# Building an antibody against a helical face of a DUF7673 domain

The binder in this story is an antibody Fv, a heavy and a light variable domain. It covers a patch of its target built mostly from two helical stretches, with the chain's first residues along one edge and a glycine-rich loop along another. The patch is largely greasy, with a few charges around it. The target is a DUF7673 domain-containing protein from Gammaproteobacteria. Every structure and every outcome below was computed; nothing was measured in a laboratory.

Target: MEIIINHRELAASTCIPESMKETLAVALQYCLKVAVSQDTSGARVVAQGLLSAYNGQRFQFNVSDLALLDAVLCENLLDVFRLRHLGREPHMLILNGGAVFEHLALVWGLEGQRGES

Starting design, heavy chain then light: VH: DVQLQESGPSLVKPSQTLSLTCSVTGDSRSIYMLSWIRKFPGNRLEYMGYVLYSGGTVYNPSLKSRISITRDTSKNQYYLDLNSVTTEDTATYYCANARGDYWGQGTLVTVSA VL: DIVLTQSPATLSVTPGNSVSLSCRASQSVVFLFHWYQQKSHESPRLLIKYADSLESGIPSRFSGSGSGTDFTLSINSVETEDFGMYFCQQVLQGLPTFGGGTKLEIK

The predicted pose of the binder on its target:
């Protein structure tokens, strides 16, 4: 499974302080690996958080669900939310990130109304 | 653990509707999407479509005019209806979860006069 | 529409030898790709998820490699229980469609 940080886009992201770039990108990568590879309730919460950061018009996140995460998952997801606060779209920091995020929508059953055939 | 099991008739006449049920037992809350897949006698697999927990559906374009996939969350059951069947619809029908790690045992449906 | 082409259609092997099965996608599926085994009278069993990740409970003699358009399933030292059908599946877009399958049979 190759969830790879787009280092070129990360380096070009002037909205992210240099001291934070690696930490936030690694947190994003970690959350994506969990959401793709695991089928736990925590992974679903992380997937929904990731998707809300990706496209807030299509996906909403219930902040109270953070209480369902263990500390490591919660801290990493909060770092993904910090990317949105800083103005960086998270899928841009991952090679083929758009495809990965859309796959999460599908595999976690969040593809609903868009999936109508 | 989750268990999936298909049920329904094993013989259907041409032009009738094939109707199958997938029953989910165990940790049914882990099912966010339910898929129907069939295997033809020549060992070819065809992904027929899926229904999301929210009720949204996506169907194989080759089946779109004939297929309906629905669910009843109160019964933890998912349904496949395939209209106007022909002998070409003879296959073993499976339900599976989104990740493909849970499958029902399969049910053979024969379409014959 | 993404077409998956599996080769060879049939592969004969003596137990103890190693084999590789090929699947090619008509366009890149990145790593959003799975391998399944289906033995006679059984349901499909997930072997390899996301191109190279071994599913829990699957013997380590199975491995997956590749990305983009070219994917390989390898079986090191084939055992008698490994004979059956093998299918690839793309999970990038649209319906998660399957390849045509490779039959692994005893030589």
């Amino acid at each position: 499974m190759e969830i790879i940080i787009n280092h070129r886009e990360l380096a070009a992201s002037t909205c992210i302080p240099e001291s934070m770039k690696e930490t936030l990108a690694v947190a994003l990568q970690y959350c994506l690996k969990v959401a793709v590879s695991q089928d736990t309730s925590g992974a679903r919460v992380v997937a929904q958080g990731l998707l809300s950061a990706y496209n807030g018009q299509r996906f909403q996140f219930n902040v109270s669900d953070l209480a369902l995460l263990d500390a490591v998952l919660c801290e990493n997801l909060l770092d993904v939310f910090r990317l949105r606060h800083l103005g960086r779209e998270p899928h841009m920091l991952i090679l083929n990130g758009g495809a990965v995020f859309e796959h999460l929508a599908l595999v976690w059953g969040l593809e609903g109304q868009r999936g109508e055939s | 653990d989750v268990q999936l099991q298909e049920s329904g008739p094993s013989l259907v006449k041409p032009s009738q509707t094939l109707s199958l049920t997938c029953s989910v037992t165990g940790d049914s809350r882990s099912i966010y999407m339910l898929s129907w897949i069939r295997k033809f006698p020549g060992n070819r697999l065809e992904y027929m479509g899926y229904v999301l927990y929210s009720g949204g559906t996506v169907y194989n374009p080759s089946l779109k005019s004939r297929i309906s996939i629905t669910r009843d969350t109160s019964k933890n059951q998912y349904y496949l209806d395939l209209n106007s069947v022909t002998t070409e619809d003879t296959a073993t029908y499976y339900c599976a979860n989104a990740r493909g790690d849970y499958w029902g045992q399969g049910t053979l449906v024969t379409v014959s006069a | 529409d993404i077409v998956l082409t599996q080769s060879p259609a049939t592969l004969s092997v003596t137990p103890g030898n190693s084999v590789s099965l090929s699947c090619r996608a008509s366009q890149s599926v990145v790593f959003l790709f799975h391998w399944y085994q289906q033995k006679s009278h059984e349901s499909p069993r997930l072997l390899i998820k996301y191109a190279d990740s071994l599913e829990s409970g699957i013997p380590s003699r199975f491995s997956g490699s590749g990305s983009g358009t070219d994917f390989t399933l390898s079986i090191n030292s084939v055992e008698t229980e490994d004979f059956g059908m093998y299918f690839c599946q793309q999970v990038l877009q649209g319906l998660p469609t399957f390849g045509g399958g490779t039959k692994l049979e005893i030589k």

Residues are numbered sequentially along each chain, not by an antibody scheme. H: and L: mark the binder's heavy and light chains; residues without a prefix belong to the target.

In the starting model, H:R99 reached from CDR-H3 to hydrogen-bond the backbone of A35, V36 and Q38, while packing against V107 and W108. H:M33 and H:Y50 covered L106. On the light chain, L:F31 sat among M1, E2, I3 and V100, and L:Y50 lay against M1, V36 and H103. Each variant below changed the template, meaning the best design so far.

## H:L52T

H:L52T, in CDR-H2, ranked about level with the starting design, which stayed the template. The leucine had packed on E111 and G112; the threonine kept no steady contact with the target, and the modelled pose shifted. Leucine's greasy contact was probably worth little here, since a smaller, more polar residue cost nothing noticeable.

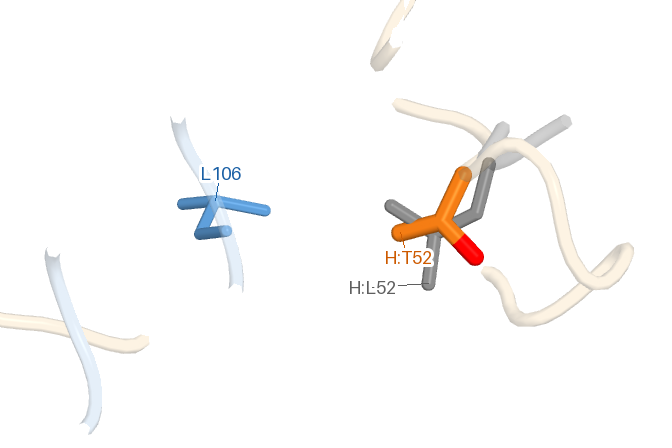
H:L52T in CDR-H2 near the target's L106, with the old side chain in gray, the new one in orange and the target in blue. Each close-up shows one of several predicted models, with close polar atoms joined by dashes; the text follows the consensus of the predictions, so the two can differ.

## L:L92T

The substitution L:L92T, in CDR-L3, made no real difference to the score, and the template was kept. L:L92 had packed on A99, whereas the threonine only grazed L106. A99 is small, so the leucine may have had little to gain from it.

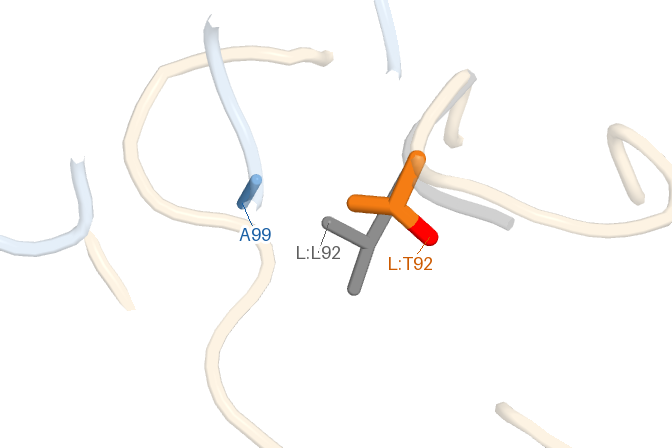
L:L92T in CDR-L3, shown with the target's A99.

## H:R99H/H:D101E

This variant changed two CDR-H3 residues, H:R99 to histidine and H:D101 to glutamate, and ranked far worse than the template, which was retained. H:R99 had made the three backbone hydrogen bonds and packed on V107 and W108; H:D101 sat close to D39, a like charge. The calculation no longer settled on a binding arrangement. Histidine is shorter than arginine and glutamate keeps the negative charge, so either change could have hurt, and the pair cannot be separated.

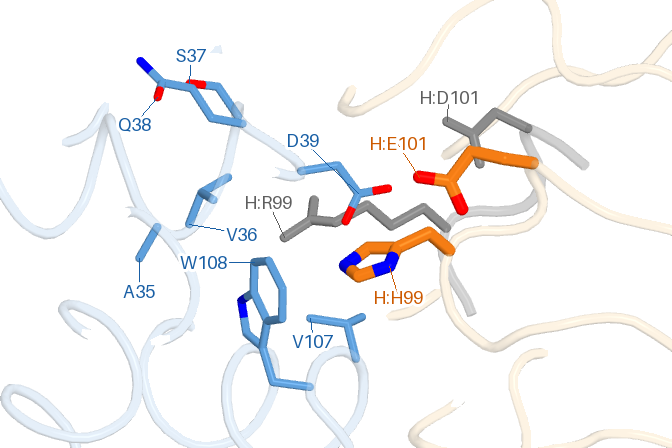
H:R99H and H:D101E in CDR-H3, with the target's A35 to D39, V107 and W108.

## L:Y50H

L:Y50H, in CDR-L2, was strongly disfavored by the calculation, and the template did not change. The tyrosine had packed on M1, V36 and H103, with hydrogen bonds to H103 and to the backbone of V36. With histidine, no dependable pose emerged. Histidine is also aromatic, but it is smaller and lacks the hydroxyl, so a ring alone was apparently not enough.

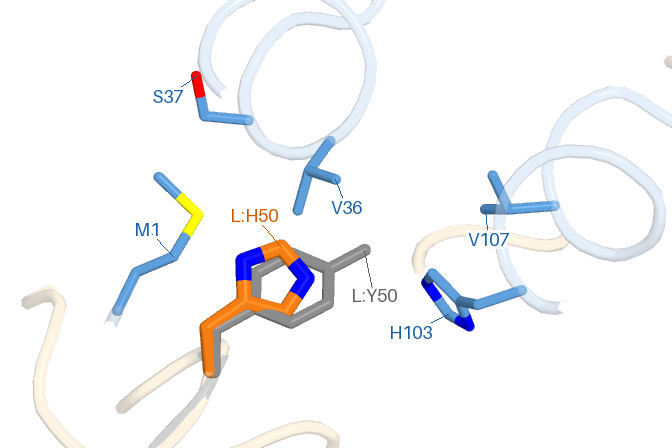
L:Y50H in CDR-L2, laid onto the earlier design's pose beside the target's M1, V36, S37, H103 and V107.

## H:V58G

With H:V58G, at the end of CDR-H2, the modelled interface improved, and this variant became the template. The valine's packing on G115 disappeared, and glycine put nothing steady in its place. Nearby, however, H:S54 gained a hydrogen bond to the backbone of E111. Removing a side chain may have let the loop settle closer, though the contacts only hint at this.

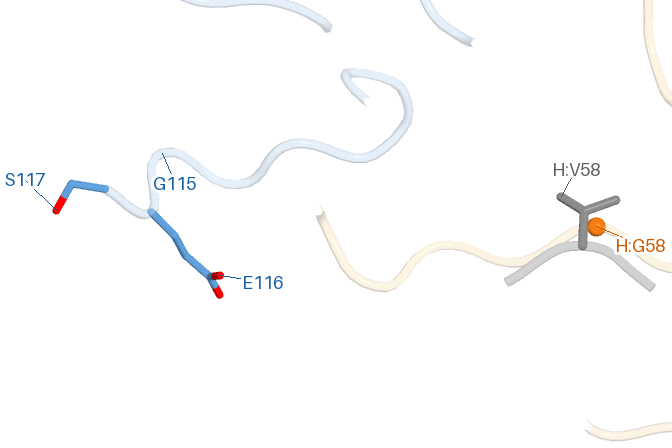
H:V58G in CDR-H2, with the target's G115, E116 and S117.

## H:G56S/L:S53I

The next variant paired H:G56S in CDR-H2 with L:S53I in CDR-L2. It ranked better than the template and replaced it. H:G56 had touched nothing steadily, and its serine made slight contact with E111. L:S53 had only brushed M1, while the isoleucine packed on it. A greasy side chain suits methionine, which is a plausible source of the gain, but the two changes were never tested apart.

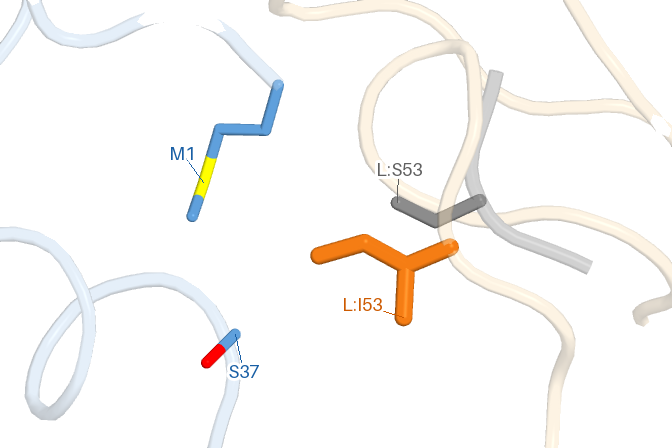
L:S53I in CDR-L2, with the target's M1 and S37.

## L:G94P

L:G94P, in CDR-L3, scored much as the template did and was not carried forward. The glycine had no steady contact with the target, and the proline added only a marginal one with L106. So slight a contact probably explains the flat result.

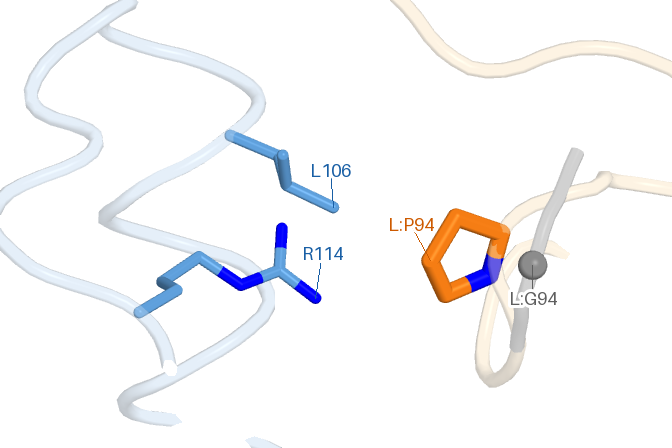
L:G94P in CDR-L3, with the target's L106 and R114.

## H:S30G

Exchanging the serine at position 30 of CDR-H1 for glycine, H:S30G, is expected to hurt, and the template stood. Neither residue touched the target steadily. Elsewhere, H:Y32 gained a hydrogen bond to R44, but H:R99 lost the one to the backbone of A35. Glycine is more flexible than serine, which may have disturbed the loop; the contacts do not settle the matter.

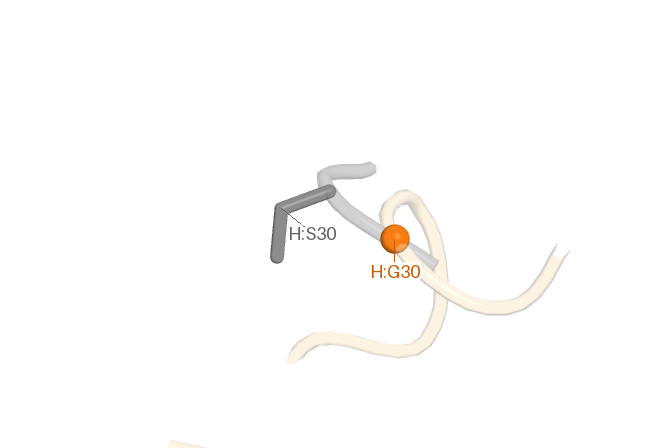
H:S30G in CDR-H1, where no target residue lies close enough to be drawn.

## H:D101T/L:F31A

Here H:D101T in CDR-H3 was combined with L:F31A in CDR-L1, and the pair was inferior to the template by the score, so it was dropped. The threonine removed the negative charge near D39 and made no steady contact of its own. L:F31 had packed on M1, E2, I3 and V100; the alanine kept only E2. New contacts appeared, among them H:R99 on D39 and a hydrogen bond from L:S67 to E2, without making up the difference. Loss of the large aromatic side chain is the likelier cause, though the pairing leaves that unproven.

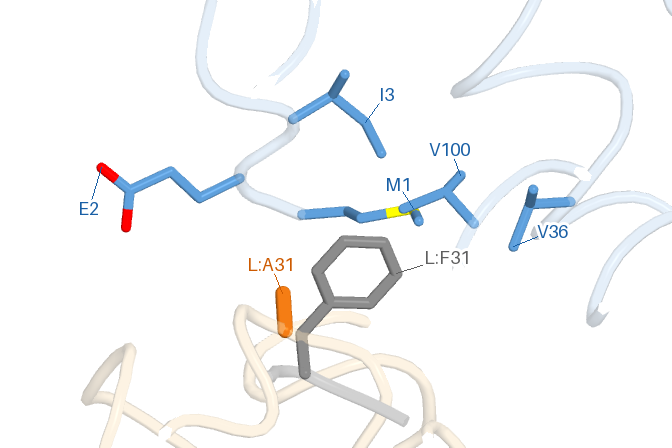
L:F31A in CDR-L1, with the target's M1, E2, I3, V36 and V100.

## H:D101G

H:D101G, tried alone, was favored by the calculation and became the new template. It took away the aspartate that had faced D39, leaving no steady contact at that position. H:S54 gained a backbone-to-backbone hydrogen bond with G109, and L:Q93 now packed on E102, while H:R99 lost its bond to the backbone of Q38. Relief from two negative charges sitting close together is a reasonable explanation.

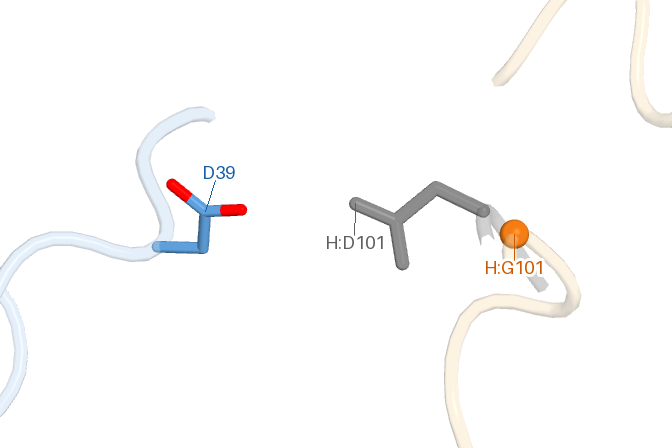
H:D101G in CDR-H3, with the target's D39.

## L:L95I

L:L95I, in CDR-L3, left the ranking essentially unchanged, and so the template remained. Neither residue had a steady contact with the target. The two side chains are alike in size and greasiness, so little was likely to change.

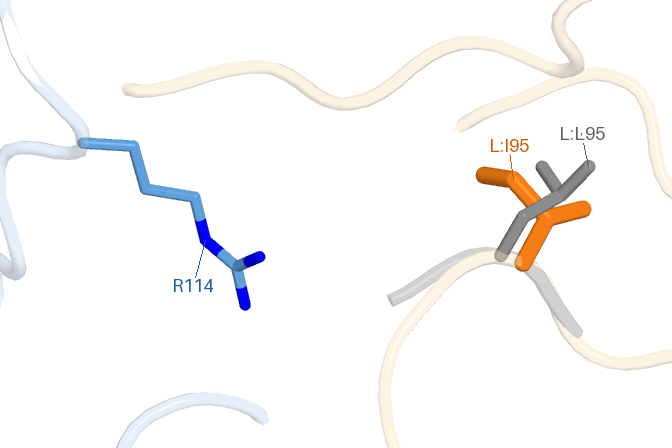
L:L95I in CDR-L3, with the target's R114.

## L:Y50R/L:L95D

This variant joined L:Y50R in CDR-L2 to L:L95D in CDR-L3, and it fell far behind the template, which was kept. L:Y50 had packed on M1, V36 and H103 and hydrogen-bonded to H103; L:L95 had touched nothing steadily. No reliable pose was predicted for the pair. Arginine is long and charged where tyrosine had offered a ring, a likely problem, but L:L95D may have contributed.

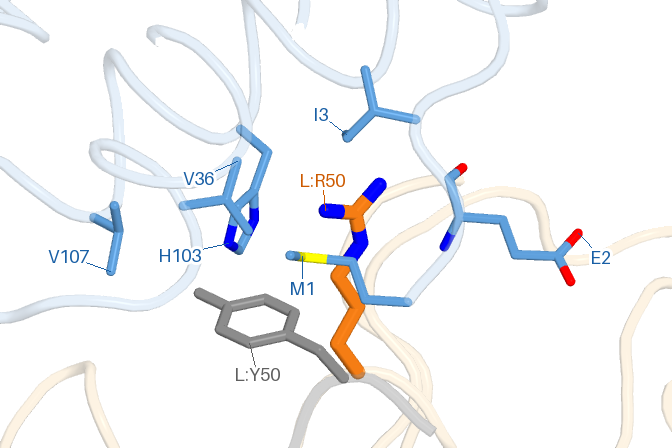
L:Y50R in CDR-L2, laid onto the earlier design's pose with the target's M1, E2, I3, V36, H103 and V107.

## L:Q93N

L:Q93N, in CDR-L3, is expected to help, and it was adopted as the template. The change shortened the side chain by one carbon. The packing of L:Q93 on E102 gave way to a faint contact with L106, and the backbone hydrogen bond from L:V91 to H103 was lost. On paper these are losses, so the contacts do not explain the better rank.

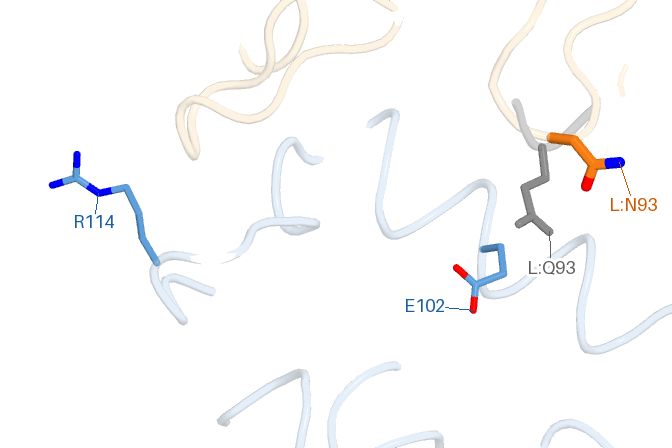
L:Q93N in CDR-L3, with the target's E102 and R114.

## L:Y50K/L:V91I

With L:Y50K in CDR-L2 and L:V91I in CDR-L3, the predicted interface deteriorated badly, and the template was left as it was. L:Y50 had by now been packing on M1, V36, S37 and H103, with hydrogen bonds to H103 and, through its backbone, to M1. L:V91 packed on H103. The model found no trustworthy placement for the variant. Lysine has no ring to lay on this surface, though the share due to L:V91I is unknown.

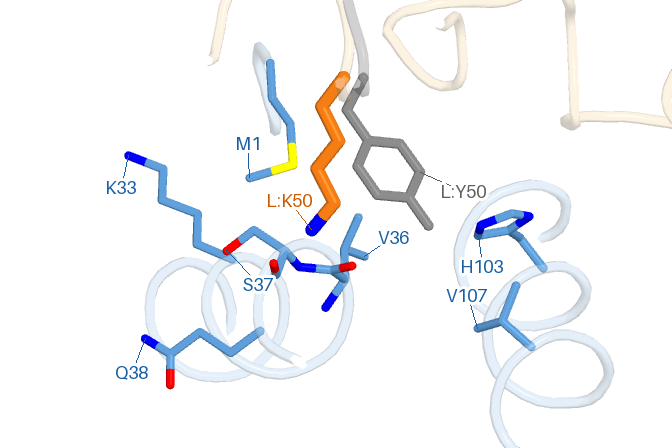
L:Y50K in CDR-L2, laid onto the earlier design's pose with the target's M1, K33, V36, S37, Q38, H103 and V107.

## H:R99K

H:R99K, in CDR-H3, came out level with the template, which was not replaced. The arginine had bonded to the backbone of A35 and V36 and packed on V107 and W108. The lysine bonded to the backbone of V36 and Q38 instead and formed a salt bridge with D39, as did L:K49. L:Y50 lost its backbone bond with M1. Lysine is also long and positively charged, which may be why the exchange roughly balanced.

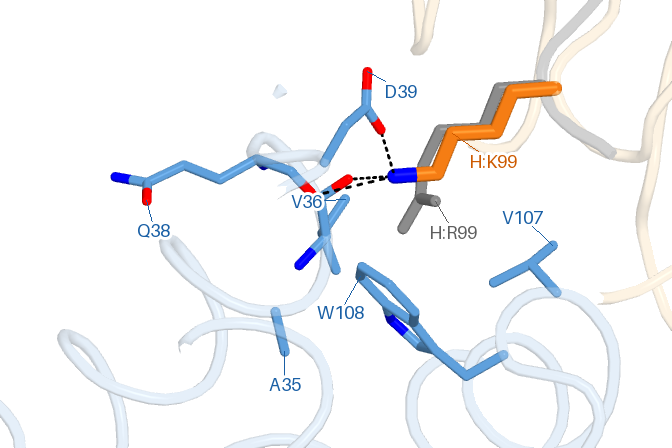
H:R99K in CDR-H3, with the target's A35, V36, Q38, D39, V107 and W108.

## L:L32I

L:L32I, in CDR-L1, ranked worse than the template and was set aside. Both residues packed on H103, and the variant even gained backbone hydrogen bonds from L:V91 and L:L92 to H103. Isoleucine branches closer to the backbone, so it may fit less well, but the listed contacts do not account for the drop.

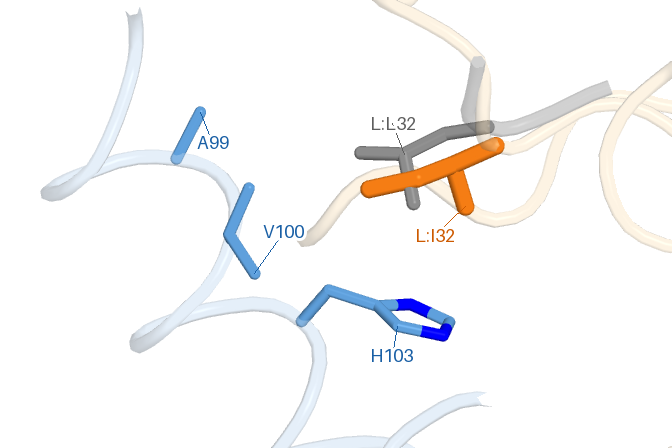
L:L32I in CDR-L1, with the target's A99, V100 and H103.

## L:G94S

L:G94S, in CDR-L3, was neither clearly better nor clearly worse, and the template again held. Glycine and serine alike only skimmed L106. L:V91 regained its backbone hydrogen bond to H103, with no visible benefit to the score.

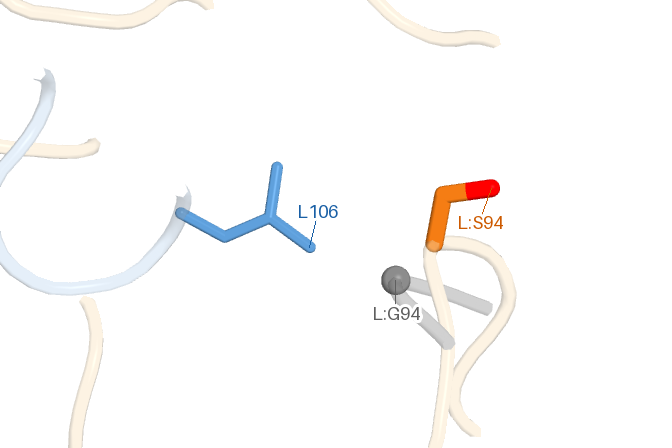
L:G94S in CDR-L3, with the target's L106.

## The best design

The best design was the variant that introduced L:Q93N. It carried H:G56S, H:V58G, H:D101G, L:S53I and L:Q93N, and it ranked far better than the starting design. In its model, H:S56 hydrogen-bonded to the backbone of E111 and L:I53 packed on M1.

Final design, heavy chain then light: VH: DVQLQESGPSLVKPSQTLSLTCSVTGDSRSIYMLSWIRKFPGNRLEYMGYVLYSGSTGYNPSLKSRISITRDTSKNQYYLDLNSVTTEDTATYYCANARGGYWGQGTLVTVSA VL: DIVLTQSPATLSVTPGNSVSLSCRASQSVVFLFHWYQQKSHESPRLLIKYADILESGIPSRFSGSGSGTDFTLSINSVETEDFGMYFCQQVLNGLPTFGGGTKLEIK

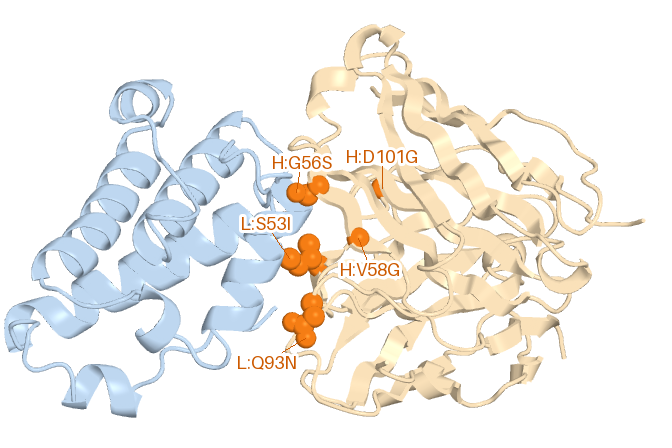
The whole final complex, with the target in pale blue, the binder in pale orange and the side chains that differ from the start as orange spheres.

## What this target wants from a binder

The predictions favor keeping tyrosine at L:50, against M1, V36 and H103. Histidine alone was far worse there, and arginine and lysine failed in company with other changes. Both the ring and the hydroxyl seem to matter.

At H:99 they favor a long, positively charged side chain that reaches the backbone around V36. Arginine and lysine ranked alike; histidine did badly, though only alongside H:D101E.

Near D39, the calculation favored removing the negative charge at H:101, with glycine the one clear gain. Around M1, a greasy residue at L:53 and the large aromatic at L:31 look worthwhile, but both were tested only in pairs. Leucine was preferred to isoleucine at L:32.

In CDR-H2, small residues look suitable: glycine at H:58 helped, and serine at H:56 came with a gain it shared. Serine was preferred to glycine at H:30, even without touching the target.

L:92, L:94 and H:52 tolerated the changes tried, as L:95 did isoleucine, so they offer room for adjustment. L:93 favored asparagine for reasons the model leaves open. Above all, the predictions advise against giving up L:Y50 or placing a negative charge beside D39.